# Designing a minibinder against a DUF4939 protein

The target was a DUF4939 domain-containing protein from the rust fungus *Austropuccinia psidii* MF-1, and the sequence used may represent a single domain of it.

Target sequence: MKAPEFFDGTQPFKVRSFIQSCQLIFHNDTVNFSQDRKKVLYATSFLIGRAEKWMEPYLFNLTNQDPRYLLNYWTLFESQLFTLFGDPNEVR

Starting binder, 87 residues: EIVFMKLPASFSAEEAFYEILKELGLKAIPFKEDGDDEDAESFVKVMRNENGRLVKITFKVEGKLYKAFLQENKNDELDVDIFLVPN

A model of the two together, with the target as the first chain:
């Protein structure tokens, strides 16, 4: 099973491939990834540089009661990654 | 590689780190919470939140990089998710 490459947030065209690599891992290991929180933490482990710094405050706020809290929802994490680091044109 | 474990919430960073190493079957390395050289072949780095609670332990042993995320649960335990990360 091939792990994603590190993602540092400096190359917008790599956002889609990073997400797709993670999703392939999740698809092939549904036991470990039955919860979105596990998916988000997995992807977080490959973040470095700017991307890592962006995610750190969410790790600090473990008791956040907001129903849209990033750590608990893969779709929110994915959306934020595209919004913050993605190519606004998305054409490659 | 993905490993899940639970630890008592009362564990110090050092206690948690060495229990994580035991769980992974890795050799022990010296623990130094502050001032570690991340470029070294082996290191450990601890991240805490503003309340001083453990959030993440990043460590390298035998050239392999690991990230462990720690979250306190309702049962006075730490839920620990450990990931082997390519480097």
């Amino acid at each position: 099973m091939k792990a994603p490459e590190f993602f540092d947030g400096t190359q917008p065209f790599k956002v889609r491939s990073f997400i797709q690599s993670c999703q392939l891992i999740f698809h092939n290991d549904t036991v470990n990834f039955s919860q979105d929180r596990k998916k988000v933490l997995y992807a977080t482990s490959f973040l470095i540089g700017r991307a890592e710094k962006w995610m750190e405050p969410y790790l600090f706020n473990l008791t956040n009661q907001d129903p849209r809290y990033l750590l608990n929802y893969w779709t929110l994490f994915e959306s934020q990654l595209f919004t913050l680091f993605g190519d606004p044109n998305e054409v490659r | 590689e993905i490993v899940f474990m639970k630890l008592p919430a009362s564990f110090s960073a050092e206690e948690a780190f060495y229990e994580i190493l035991k769980e992974l079957g890795l050799k022990a390395i010296p623990f130094k919470e502050d001032g570690d050289d991340e470029d070294a072949e082996s290191f450990v780095k601890v991240m805490r939140n503003e309340n001083g609670r453990l959030v993440k332990i990043t460590f390298k042993v035998e050239g392999k990089l690991y990230k462990a995320f720690l979250q306190e649960n309702k049962n006075d335990e730490l839920d620990v998710d450990i990931f082997l990360v390519p480097n």

The site was mostly helical, running from the target's Arg37 to Phe46 and from Glu52 to Phe60, with loop residues such as Phe6, Asn32, Phe33 and Leu62 also contributing. The binder faced it mainly with β-strands.

All structures and binding changes described here were computed, not measured. Each round mutated the working design, the best sequence up to that point.

## Round 1: K67M

K67M, on the binder's fourth strand, was predicted to weaken binding sharply. Lys67 had rested against the target's Ser45 and hydrogen-bonded to its backbone. Methionine kept the packing but had no amino group to donate that bond, which suggests that the polar tip mattered more than the chain length. Lys67 stayed.

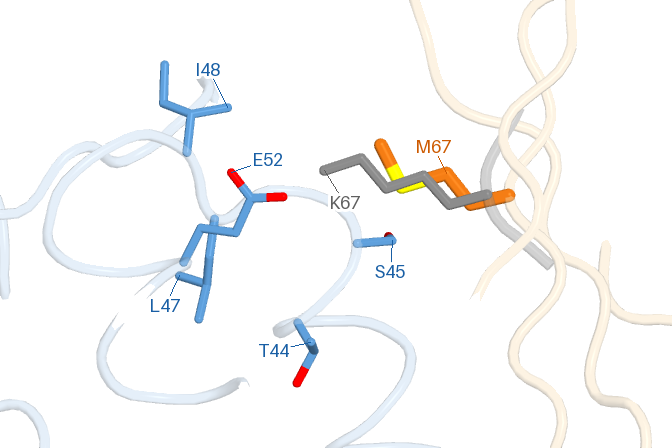
K67M, with the old side chain in gray, the new one in orange, and target residues including Ser45, Leu47 and Glu52 in blue. These views use one predicted model apiece and draw its polar contacts as dashes; the text counts only contacts that most of the models share.

## Round 2: F83A

With F83A, on the fifth strand, the modelled interface deteriorated severely. The ring of Phe83 had lain against Leu41, Tyr42 and Ser45 on a target helix. The alanine variant could not be placed reliably on the target, probably because a methyl group left much of that surface uncovered. Phe83 was retained.

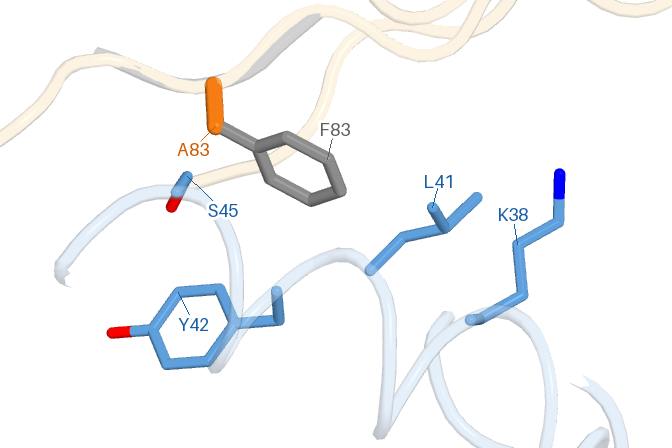
F83A, laid onto the earlier design's pose, beside the target's Leu41, Tyr42 and Ser45.

## Round 3: E50P

E50P, in the loop between the second and third strands, was predicted to boost binding greatly. Glu50 had made no lasting contact, whereas proline packed against the target's Phe60. Proline rings sit well on aromatic faces and also restrict the backbone, so both packing and a stiffer loop may have contributed. Pro50 entered the working design.

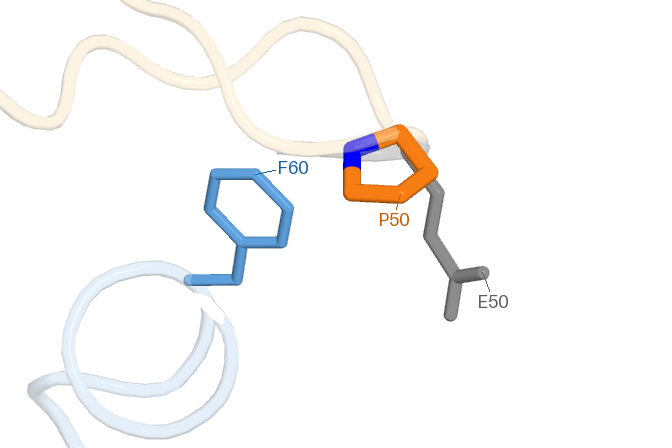
E50P and the target's Phe60.

## Round 4: V61A

V61A, on the third strand, left predicted binding essentially unchanged. Neither valine nor alanine engaged the target consistently, and the loss of a contact elsewhere, between the binder's Val85 and the target's Ser45, had no evident cost. The mutation was not carried forward.

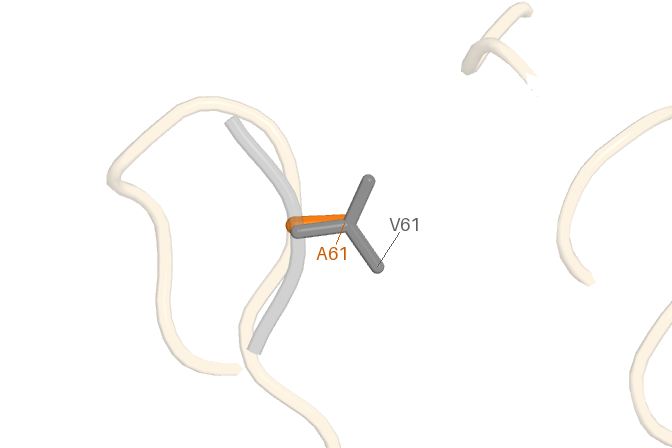
V61A, with no target residue near enough to draw.

## Round 5: N49R

The loop mutation N49R was predicted to diminish binding greatly. Like Asn49 before it, arginine packed against the target's Phe60 and hydrogen-bonded to its backbone, so the contacts did not explain the result. The added length combined with a positive charge may have suited this loop poorly. The working design kept Asn49.

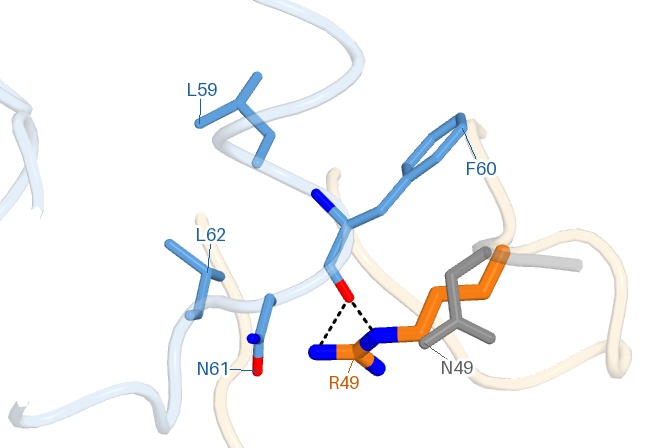
N49R near the target's Leu59, Phe60, Asn61 and Leu62.

## Round 6: Q71Y and F83M

Q71Y on the fourth strand and F83M on the fifth were together predicted to weaken binding substantially. Tyr71 still touched the target's Leu62 but lacked the hydrogen bond that Gln71 had made to Arg37. Met83 reached Leu41, Tyr42 and Ser45 as phenylalanine had, though with a flexible chain in place of a flat ring. The binder's Asp81 also stopped packing against Leu41. Either mutation could have been responsible, and both were dropped.

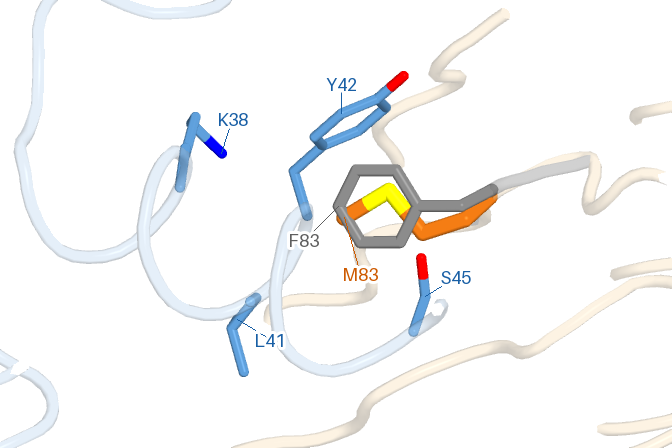
F83M with the target's Lys38, Leu41, Tyr42 and Ser45.

## Round 7: N49D and P86A

When N49D in the loop was combined with P86A on the fifth strand, the modelled interface improved. Asp49 stayed against the target's Phe60 without asparagine's backbone hydrogen bond. Ala86 kept proline's contact with Phe6 but not with Phe46.

The new contacts arose elsewhere: the binder's Lys67 formed a salt bridge with the target's Glu52, and its Asp81 packed against Lys38. A small shift in fit may have outweighed the local losses, but neither mutation could be credited alone. Both joined the working design.

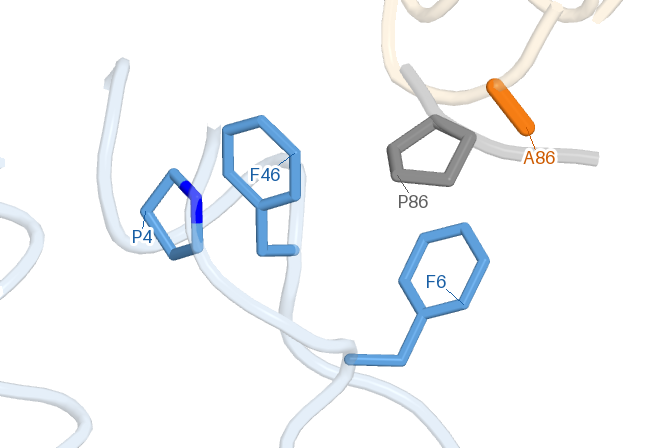
P86A beside the target's Pro4, Phe6 and Phe46.

## Round 8: D49E

The modelled interface held steady with D49E, in the same loop. Glutamate preserved the negative charge and the contact with the target's Phe60, and its longer chain added a hydrogen bond to the backbone of Asn61. Such bonds often gain little because they replace bonds to water. Asp49 remained.

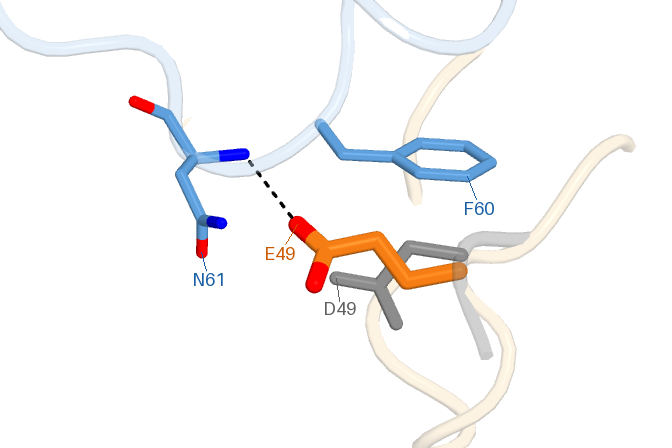
D49E with the target's Phe60 and Asn61.

## Round 9: F4Y and F83E

Pairing F4Y on the first strand with F83E on the fifth was predicted to diminish binding severely. Phe4 had packed against the target's Asn32 and Lys38, and Phe83 against Leu41, Tyr42 and Ser45. The variant had no reliable docked position from which to read new contacts. Replacing a hydrophobic ring with a charge at 83 was a plausible cause, given round 2, but the added hydroxyl at position 4 could not be excluded. Neither was kept.

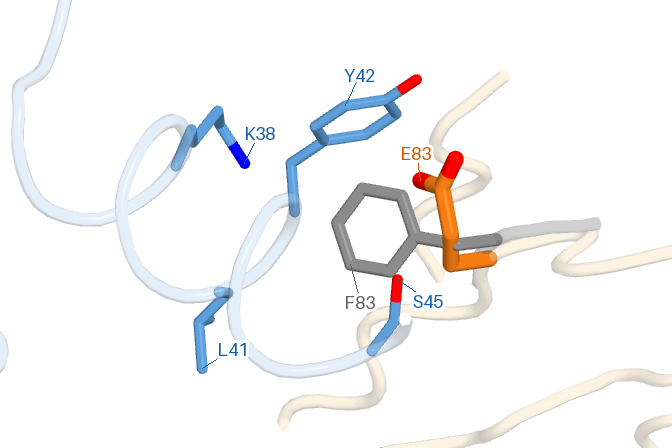
F83E and the target's Lys38, Leu41, Tyr42 and Ser45.

## Round 10: K56H

K56H, on the third strand, was predicted to weaken binding. Lys56 had formed a salt bridge with the target's Glu52, while histidine, shorter and mostly uncharged, only grazed Leu59. The binder's Lys67 also lost its hydrogen bonds to the backbone of Ser45 and Leu47, suggesting that the salt bridge helped hold the neighboring strand in place. Lys56 stayed.

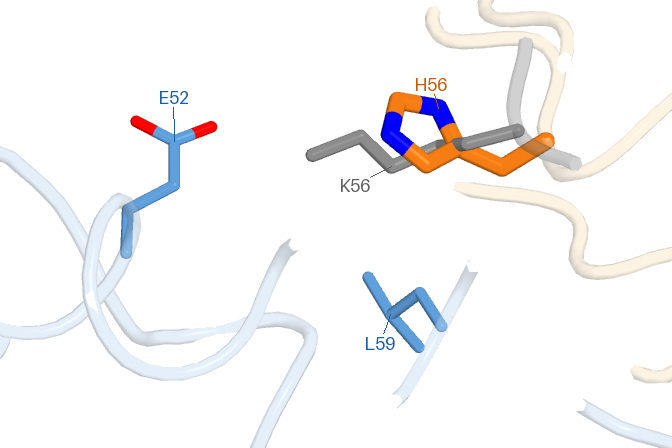
K56H with the target's Glu52 and Leu59.

## Round 11: K56F

With K56F, the modelled interface deteriorated. Phenylalanine packed against the target's Leu59 but gave up the salt bridge to Glu52. Lys67 again lost its backbone hydrogen bonds, and the binder's Met47 left the target's Glu56, while its Ile2 gained contact with Asn32. The added packing apparently could not replace the charge pair, and the mutation was discarded.

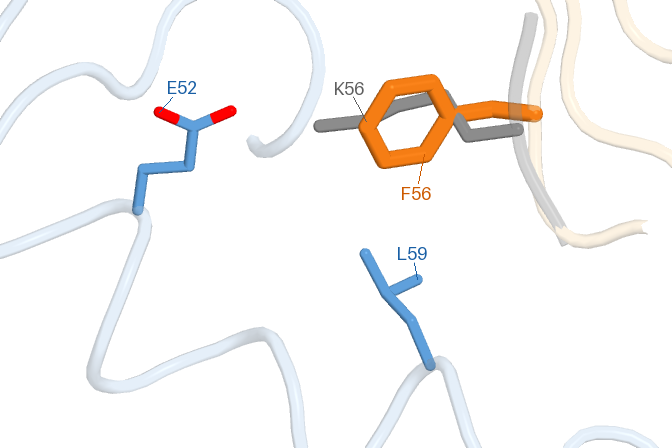
K56F beside the target's Glu52 and Leu59.

## Round 12: F4I and A86K

F4I and A86K, near opposite ends of the binder chain, were jointly predicted to diminish binding. Where Phe4 had packed against the target's Asn32 and Lys38, isoleucine just brushed Lys38. Lys86 likewise made only a faint version of alanine's contact with Phe6. The binder's Ile2 shifted from Tyr42 toward Asn32, and the Lys67 salt bridge to Glu52 disappeared. Looser packing at either mutated position might have explained the result, and both mutations were set aside.

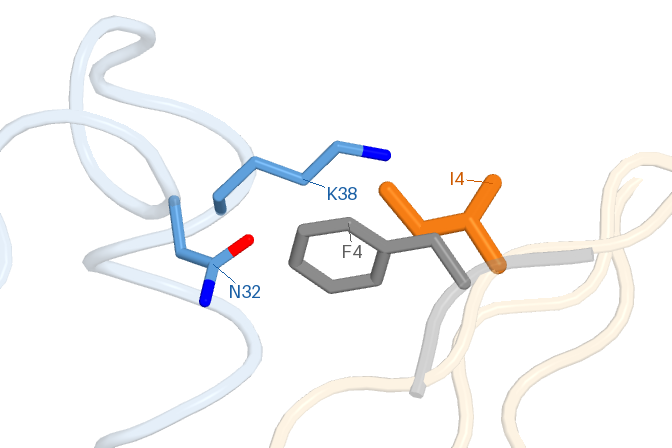
F4I with the target's Asn32 and Lys38.

## Round 13: I2V

Predicted binding hardly moved with I2V, on the first strand. Ile2 had touched the target's Phe33 and Tyr42, while the smaller valine touched Asn32 and Phe33. The binder's Asp81 also stopped packing against Lys38. Either branched hydrophobic residue seemed adequate here, and Ile2 was retained.

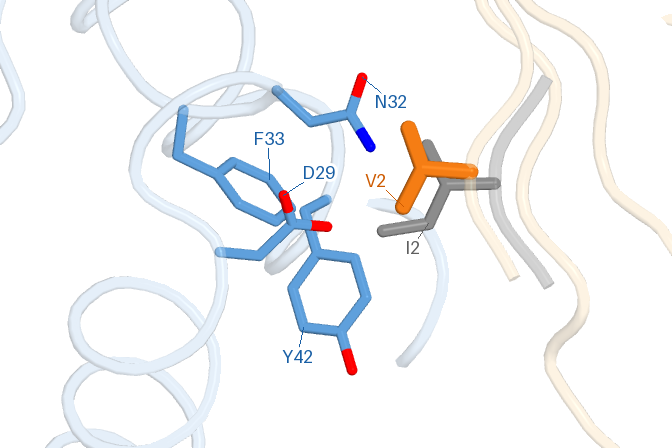
I2V among the target's Asp29, Asn32, Phe33 and Tyr42.

## Round 14: K56R

K56R made no appreciable difference to the modelled interface. Arginine preserved the salt bridge with the target's Glu52, although the binder's Lys67 lost its own bridge to that residue. Read alongside histidine and phenylalanine, this pointed to a need for a long, positively charged side chain at 56. The working design kept lysine.

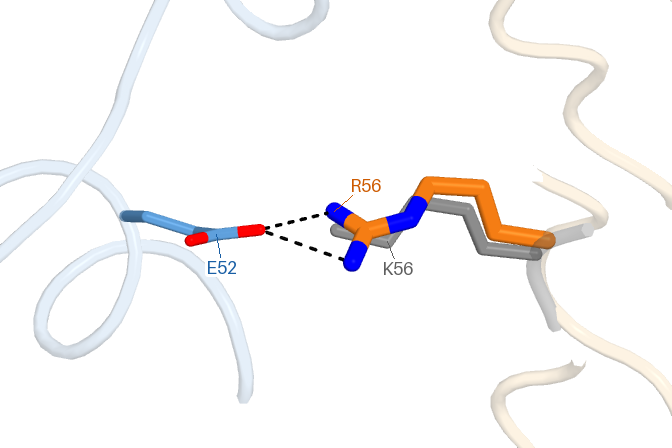
K56R and the target's Glu52.

## Round 15: P50D and D81F

P50D in the loop and D81F on the fifth strand together left predicted binding about level. Asp50 lost proline's contact with the target's Phe60. Phe81 packed against Lys38 and Leu41, as aspartate had, but could not form the salt bridge to Lys38. Since proline had mattered so much in round 3, a gain from the larger hydrophobic residue at 81 may have masked a loss at 50. Aspartate might also simply have suited the loop. The pair did not distinguish these readings and was not adopted.

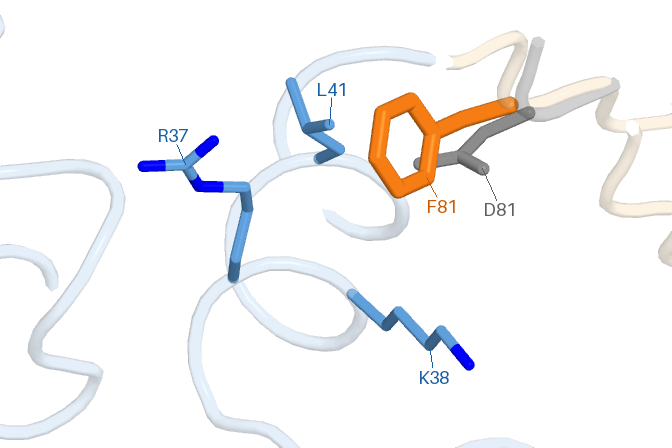
D81F with the target's Arg37, Lys38 and Leu41.

## Round 16: L70I

L70I, on the fourth strand, was neutral for predicted binding. Both isomers made only glancing contact with the target's Leu62, so the change in branching probably mattered little to the interface. Leu70 stayed.

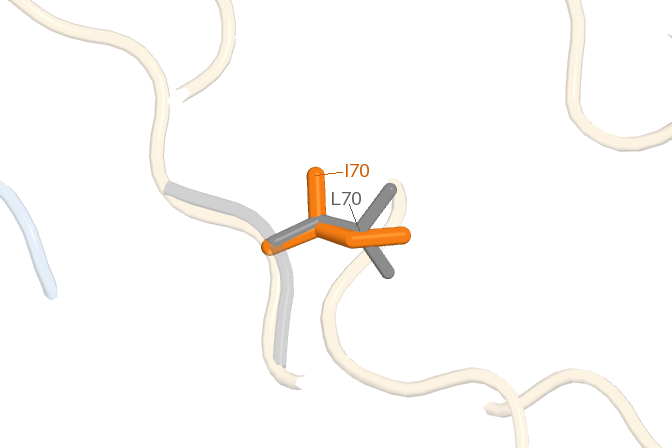
L70I, with no target residue within drawing distance.

## Round 17: L84I

L84I, on the fifth strand, was predicted to weaken binding greatly. Leucine and isoleucine each only skimmed the target's Phe46, so direct contact did not explain it. Elsewhere, the binder's Ile2 lost the target's Tyr42, Phe4 lost Asn32, and Lys67 lost its salt bridge to Glu52. Position 84 lay between Phe83 and Val85, both of which faced the target, and branching closer to the backbone may have disturbed how the strands were presented. Leu84 was kept.

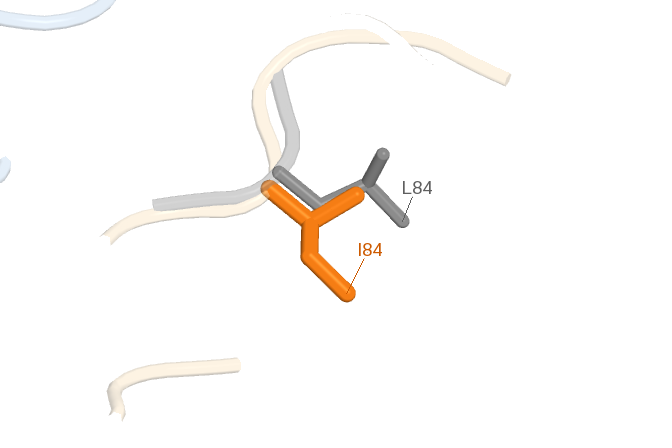
L84I, shown without target residues because none is close enough.

## Round 18: V55I

The modelled interface was much the same after V55I, on the third strand. Isoleucine kept valine's packing against the target's Leu59 and Phe60 and reached Leu62 as well. The hydrophobic patch evidently had room for the extra carbon but offered little reward for it. Val55 remained.

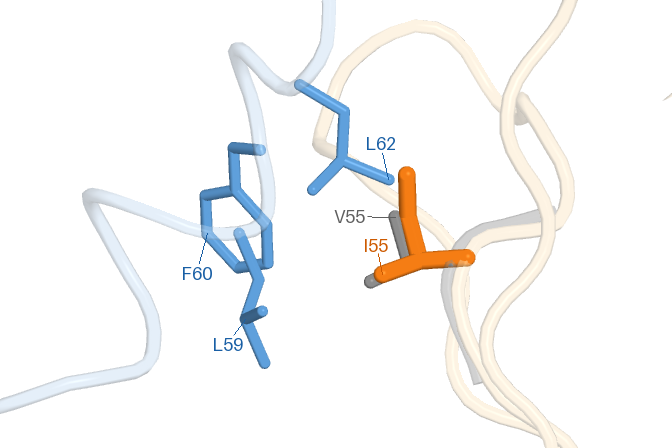
V55I against the target's Leu59, Phe60 and Leu62.

## Round 19: D49I

D49I, in the binder's loop, was predicted to diminish binding. Isoleucine packed against the target's Phe60 as aspartate had, while Lys67 lost its salt bridge to Glu52. That loss had been tolerated in round 14, so it was an incomplete explanation. The variants at 49 together suggested a preference for an acidic residue, although no charged partner appeared among its contacts. Asp49 was retained.

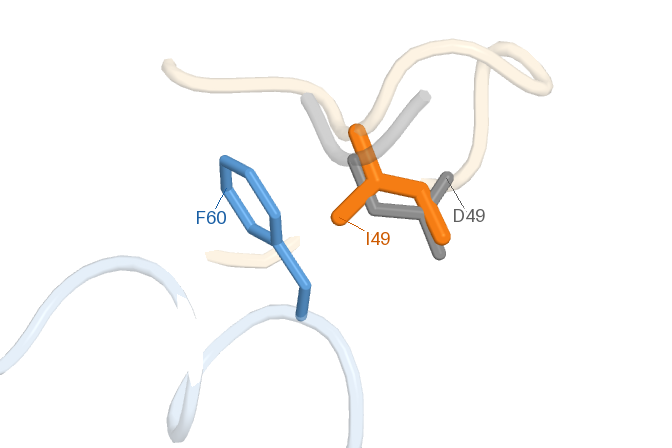
D49I beside the target's Phe60.

## The final design

The best design overall was the one from round 7, carrying N49D, E50P and P86A. It was predicted to bind much more strongly than the starting sequence, and its interface was modelled with confidence.

Final sequence: EIVFMKLPASFSAEEAFYEILKELGLKAIPFKEDGDDEDAESFVKVMRDPNGRLVKITFKVEGKLYKAFLQENKNDELDVDIFLVAN

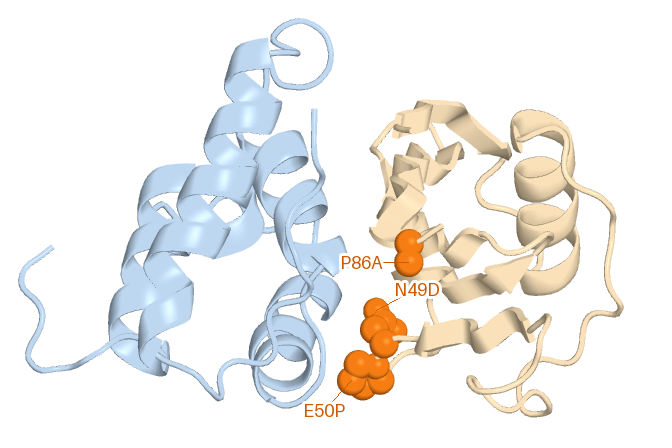
The final complex, with the target in pale blue, the binder in pale orange, and side chains that differ from the start as orange spheres.

## What this target wants from a binder

The predictions favored hydrophobic cover for the target's helices. A large ring at binder position 83 suited Leu41, Tyr42 and Ser45, flanked by Phe69 and Val85, which were never varied. Around the target's Leu59 and Phe60, they favored valine or isoleucine at 55, proline over glutamate at 50, and aspartate or glutamate at 49.

They also favored positive charge near the target's Glu52: lysine or arginine at binder position 56, and lysine at 67, where it could hydrogen-bond to the target backbone. Isoleucine or valine served at 2. The cases for Phe4, Gln71 and Ala86 were less certain, since these positions changed only in pairs.

The changes to avoid, by these predictions, were shrinking Phe83, removing the charge at 56 or 67, placing arginine or isoleucine at 49, and exchanging Leu84 for isoleucine, even though that residue hardly met the target.